# Nanobody variants against Arabidopsis S-protein homolog 13

The target is S-protein homolog 13 (SPH13) from Arabidopsis thaliana.

Target sequence: GRLELKNEISGVASVRKAKLAVRCWSNEDDLGWNMLKPKQSRIWKFTTMNMWPFQKTEFRCQFRSGFGTTNEDVVTVFSVKDGFRKQCGVGGDECFWVAKRDGFYLRRIVKDGGGDSRKKYVDVLKSKWVWKW

Starting nanobody, numbered sequentially along the chain: QVQLQESGGGLVQAGGSLRLSCAASGFTFDNYAMGWYRQAPGKEREFVASAAWMGSRYYADSVKGRFTISRDNAKNTVYLQMNSLKPEDTAVYYCARLEFDSTIFTYDYWGQGTQVTVSS

Structure prediction before any mutation:
Amino acid sequence: GRLELKNEISGVASVRKAKLAVRCWSNEDDLGWNMLKPKQSRIWKFTTMNMWPFQKTEFRCQFRSGFGTTNEDVVTVFSVKDGFRKQCGVGGDECFWVAKRDGFYLRRIVKDGGGDSRKKYVDVLKSKWVWKW
Amino acid sequence: QVQLQESGGGLVQAGGSLRLSCAASGFTFDNYAMGWYRQAPGKEREFVASAAWMGSRYYADSVKGRFTISRDNAKNTVYLQMNSLKPEDTAVYYCARLEFDSTIFTYDYWGQGTQVTVSS
């Protein structure tokens, strides 16, 4: 599987204000807090488990930005459970998330791009930033 | 050197009003969120209000509708307008700076405090 988080926060006078702090963990690993600068991505590649008796693969994250945090303190960003994988577009084994000035988005590949051979996508808002400090 | 200096405290009767000010120096003020905390005798310091650098504001439930935080980035100053004061608002009020440049948000600098006393 593959998980990408990209910081696209922009439209601020200072690069400092556009930073994104992220902490992600799975059943096996806690990656700790990491700071993403504007336009920076963090990518995780992993072997997915979806067979008994192994635990199903799931990644959860916490987010902090200069604009606040997500509505839910902990956000699931990858899971092999059927309901989740359909949200990540075709195949469901790769999920792409984008932080923007106004909130946190899931990037989905759009199947029906017309006659254009270039891949198209839409960013779906999952949570606005909420100031809680 | 970072400095935060509160002023505007005093003695006031219940139902009255006060306006606290916090003058900030030694840092780029508009890059930081600012907050107000208070501490009554024998109690832990508690959150009152905060103002994000982009205009968002956050209040403790106990002060909503009575207190208003504001900031003047040109004067490097944050204010707390306190209306309809009650005896339970009696405390030392502290101005604080929120640091975001680390991997976690923390209030890293605090002022000396200003006493607010509300008589019944």

All structures and binding effects here are computed predictions, not laboratory measurements.

## N31D + A52S + M54E

What do these swaps do to the interaction with the target? They are predicted to tighten it.

In the binder's CDR2, M54 only grazes target F67 and R101, whereas E54 rests against F67 and forms a salt bridge with R101. Binder S52 keeps alanine's contact with target W131. In CDR1, D31 keeps a backbone hydrogen bond to target R16 but loses contact with K17. The new charge pair may explain the gain, although binder D101 loses its salt bridge to target K19. This mutant becomes the template, the best design so far, on which further swaps are made.

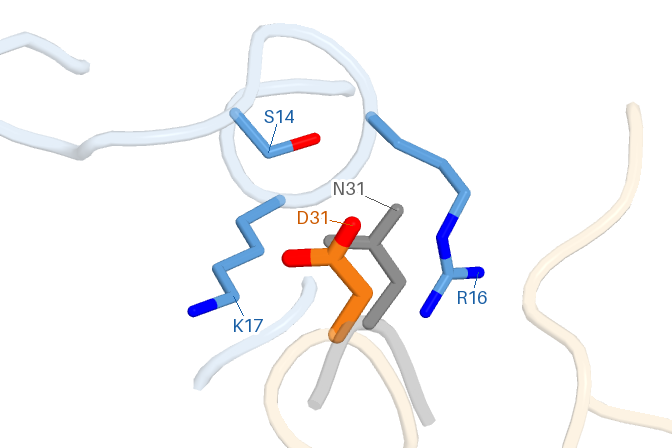
N31D beside target S14, R16 and K17, with the old side chain gray, the new one orange and target residues blue. Here and below, any dashes link polar atoms that lie close in one sampled model; the description keeps to bonds found in a majority of the models.

## A33Y + A51H + E99Y

Does this mutant bind more tightly than the template? No, it is predicted to bind far less tightly.

In the template, A33 sits against target W131, A51 brushes it, and E99 in CDR3 pairs with target R16. The mutant cannot be placed reliably. Crowding near W131 and a lost salt bridge are both plausible causes.

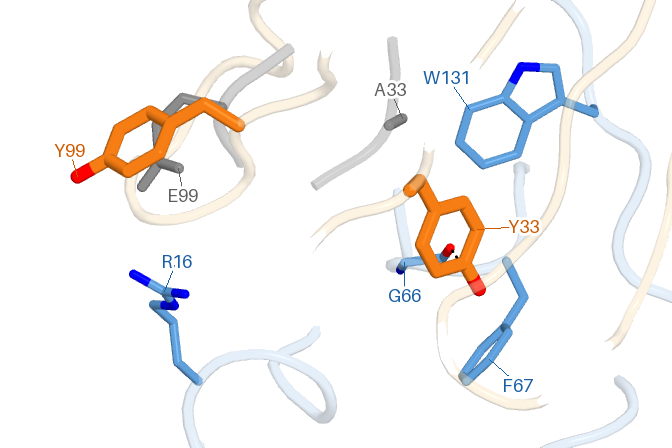
A33Y and E99Y with target R16, G66, F67 and W131.

## Y58E

Is Y58E favourable or unfavourable for binding? It is computed to be strongly unfavourable.

Binder Y58, in CDR2, lies against target K132 and W133, and no dependable pose emerges without it. Glutamate could in principle pair with the lysine, but it probably cannot replace the ring's broad packing surface.

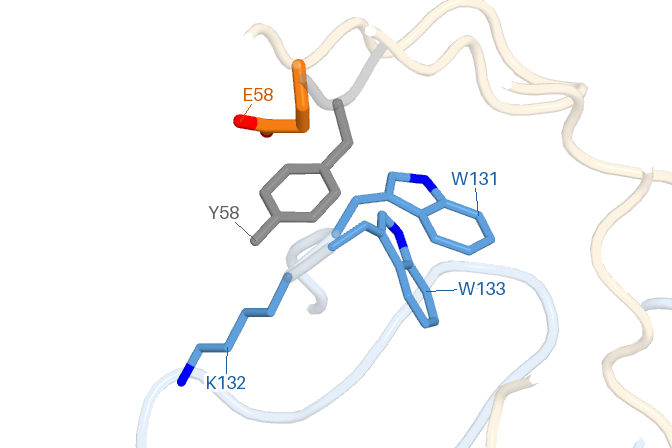
Y58E with target W131, K132 and W133.

## W53Y

Can W53Y out-bind the template? No, its predicted binding falls far short.

W53 in the binder's CDR2 covers target K17 and G66. With tyrosine, the binding geometry is uncertain, which suggests that an aromatic ring alone is not enough here.

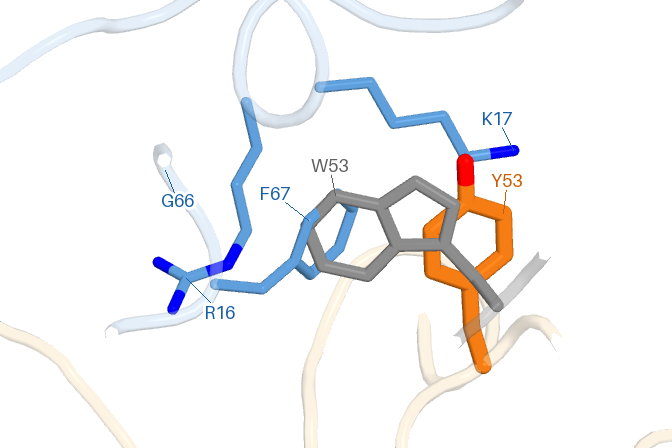
W53Y with target R16, K17, G66 and F67.

## Y32D

What does Y32D do to the interaction? It is expected to loosen it greatly.

Y32 in the binder's CDR1 leans on target R16. Aspartate offers a complementary charge, yet yields no convincing complex. The arginine may be better served by a flat ring at this position than by a short acid.

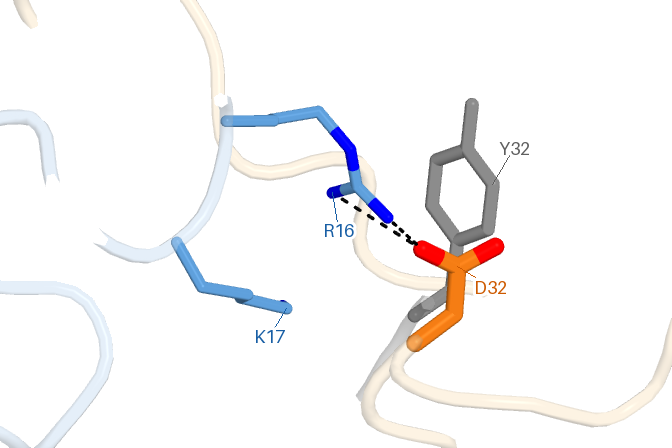
Y32D with target R16 and K17.

## D31N + S52T + E54M

Does this mutant hold the target more tightly than the template? No, much less tightly in the prediction.

The swaps remove binder E54's salt bridge to target R101 and add a methyl group beside target W131. The resulting pose is unreliable. Since the starting nanobody adopts a defined pose with N31 and M54, suspicion also falls on the branched threonine at 52.

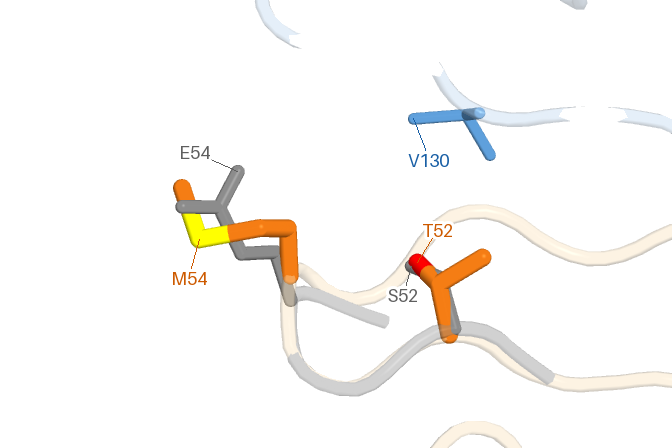
S52T and E54M with target V130, the old binder laid onto the new pose.

## A51I + R57T + F105W

Are these swaps favourable or unfavourable for binding? They are predicted to be favourable.

In CDR3, binder W105 meets target G66, W131 and W133, just as phenylalanine does. Binder positions 51 and 57 only skim target W131, before and after. The contacts therefore do not explain the gain. All three swaps enter the template.

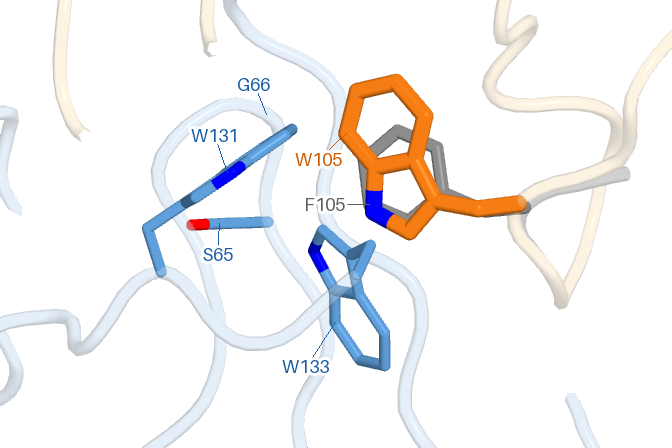
F105W with target S65, G66, W131 and W133.

## S50G + T57R

Can this mutant out-bind the new template? No, it is modelled as far weaker.

Binder S50 hydrogen-bonds to target W131 and the backbone of W133, and glycine has no hydroxyl to offer. T57R restores a long, positive side chain at the interface's edge. No trustworthy pose results, and either swap could be responsible.

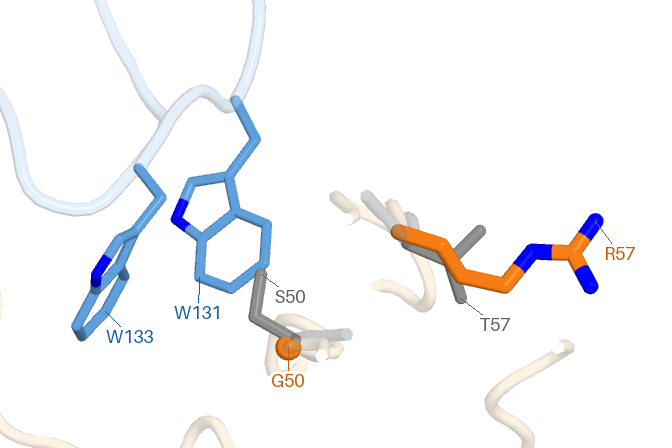
S50G and T57R with target W131 and W133.

## D31N + T57R

How does this pair affect the interaction? It loosens it sharply in the prediction.

In the current template, D31 forms a salt bridge with target K17, which neutral asparagine cannot make. The mutant's placement is unresolved. The lost charge may matter, but so may T57R, which the previous mutant shares.

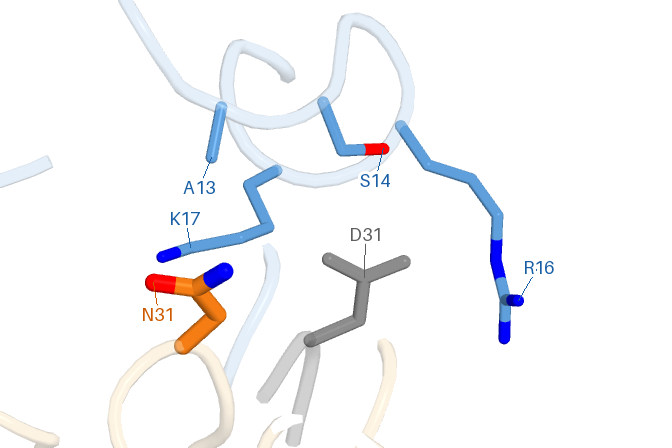
D31N with target A13, S14, R16 and K17.

## S52L

Does S52L bind more tightly than the template? No, its computed binding is much weaker.

Binder S52 nestles against target W131, and leucine leaves no credible pose. Alanine and serine both fit here, while the threonine and leucine mutants fare badly, suggesting room for only a small side chain.

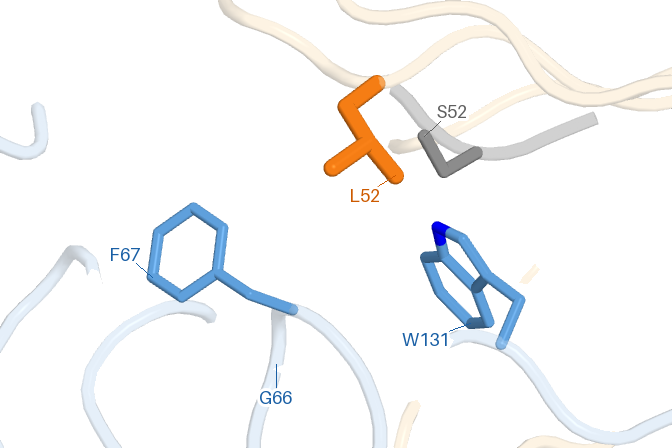
S52L with target G66, F67 and W131.

## W105F

Does W105F help or hurt binding? Neither; it is predicted to be about neutral.

Both rings contact target G66, W131 and W133. Binder I104 gains contact with target R64 and W133, while binder L98 loses W133 and binder T103 loses a backbone hydrogen bond to R64. The earlier gain thus probably owes more to A51I, R57T or both. The template keeps W105.

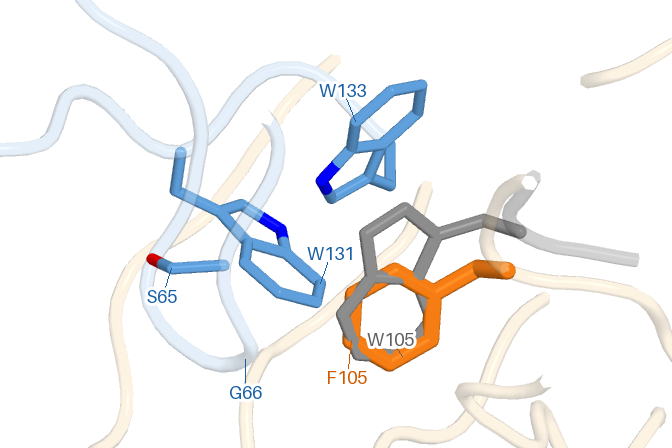
W105F with target S65, G66, W131 and W133.

## W53K + T57R

Can this mutant out-bind the template? No, it is expected to fall far behind.

Lysine replaces the binder ring lying on target K17 and G66, and the complex cannot be modelled with confidence. Lost packing and repulsion from target R16 and K17 are plausible, but T57R again prevents blaming one swap.

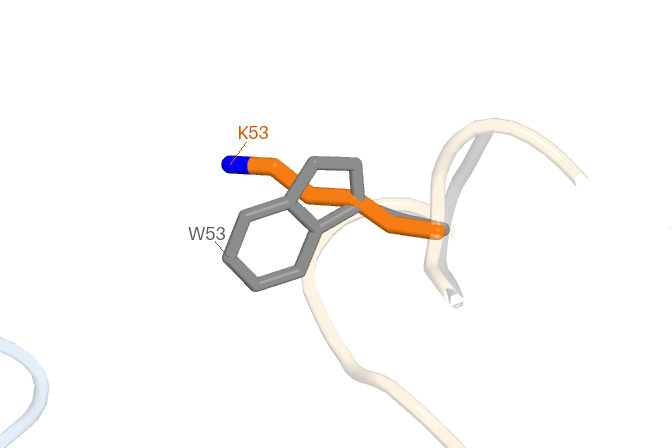
W53K, with the old binder laid onto the new pose.

## I104D

What does I104D do to the interaction? It is predicted to tighten it.

In CDR3, binder I104 hardly reaches target R64, whereas D104 settles against it in a salt bridge. Binder T103 also gains contact with target N34, and binder W105 hydrogen-bonds to the backbone of target S65. The charge pair probably helps seat the loop. D104 joins the template.

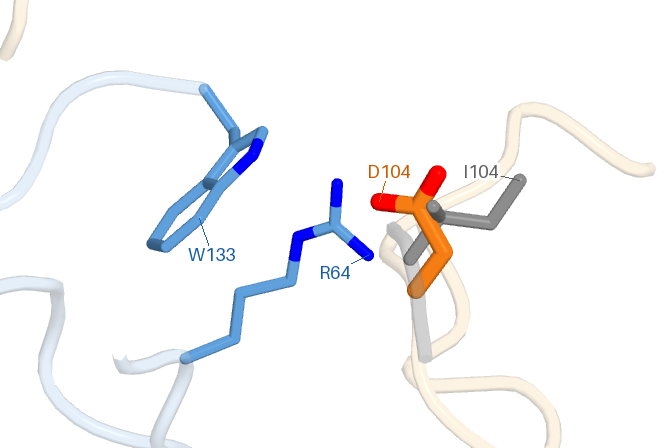
I104D with target R64 and W133.

## W53E

Is W53E favourable or unfavourable for binding? It is computed to be unfavourable.

Binder E53 forms salt bridges with target R16 and K17, but gives up tryptophan's packing and hydrogen bond at target G66. Binder D31 also loses its hold on K17, so the two acids may compete. The new charge pairs apparently do not repay these losses, and W53 stays.

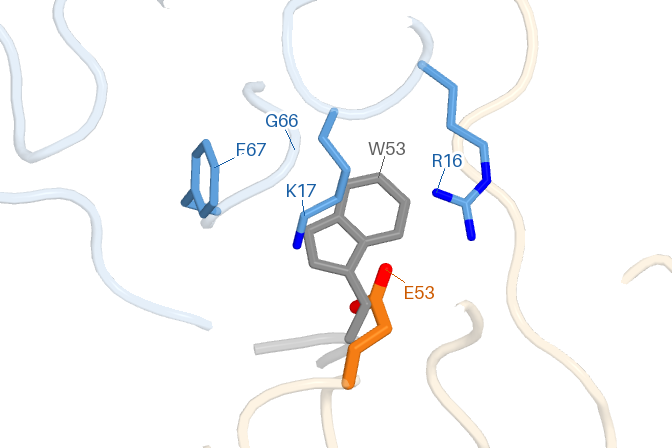
W53E with target R16, K17, G66 and F67.

## The design and its target

The best design carries N31D + A51I + A52S + M54E + R57T + I104D + F105W. Its predicted binding is far better than the starting nanobody's, with moderate confidence in the modelled interface.

Final sequence: QVQLQESGGGLVQAGGSLRLSCAASGFTFDDYAMGWYRQAPGKEREFVASISWEGSTYYADSVKGRFTISRDNAKNTVYLQMNSLKPEDTAVYYCARLEFDSTDWTYDYWGQGTQVTVSS

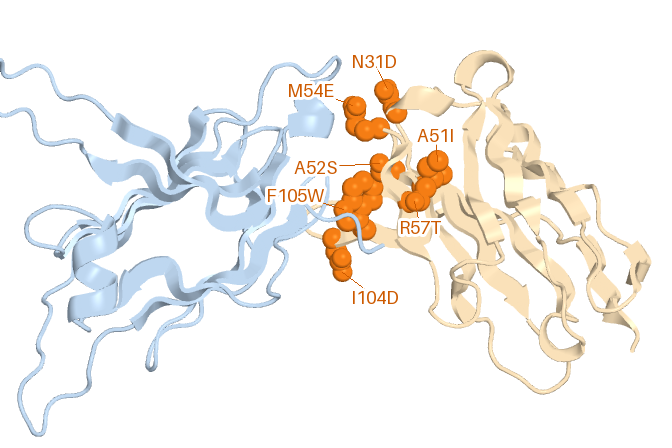
The final complex, with the target pale blue, the binder pale orange and side chains that differ from the start as orange spheres.

Around target W131 and W133, the predictions favour aromatic binder residues: tyrosine at 58, and tryptophan or phenylalanine at 105. They also favour a small side chain at 52. Binder A33, S50, I51 and T57 are worth keeping, though the evidence comes only from combined swaps.

Opposite the target's basic residues, the predictions favour well-placed acids. Binder D104 against target R64 is the clearest case, while binder D31, E54 and E99 pair with target K17, R101 and R16, respectively.

Charge does not appear to substitute for ring packing. The predictions argue against acids at binder positions 32, 53 and 58, even tyrosine in place of W53, bulk at 52 and, less certainly, a return to arginine at 57.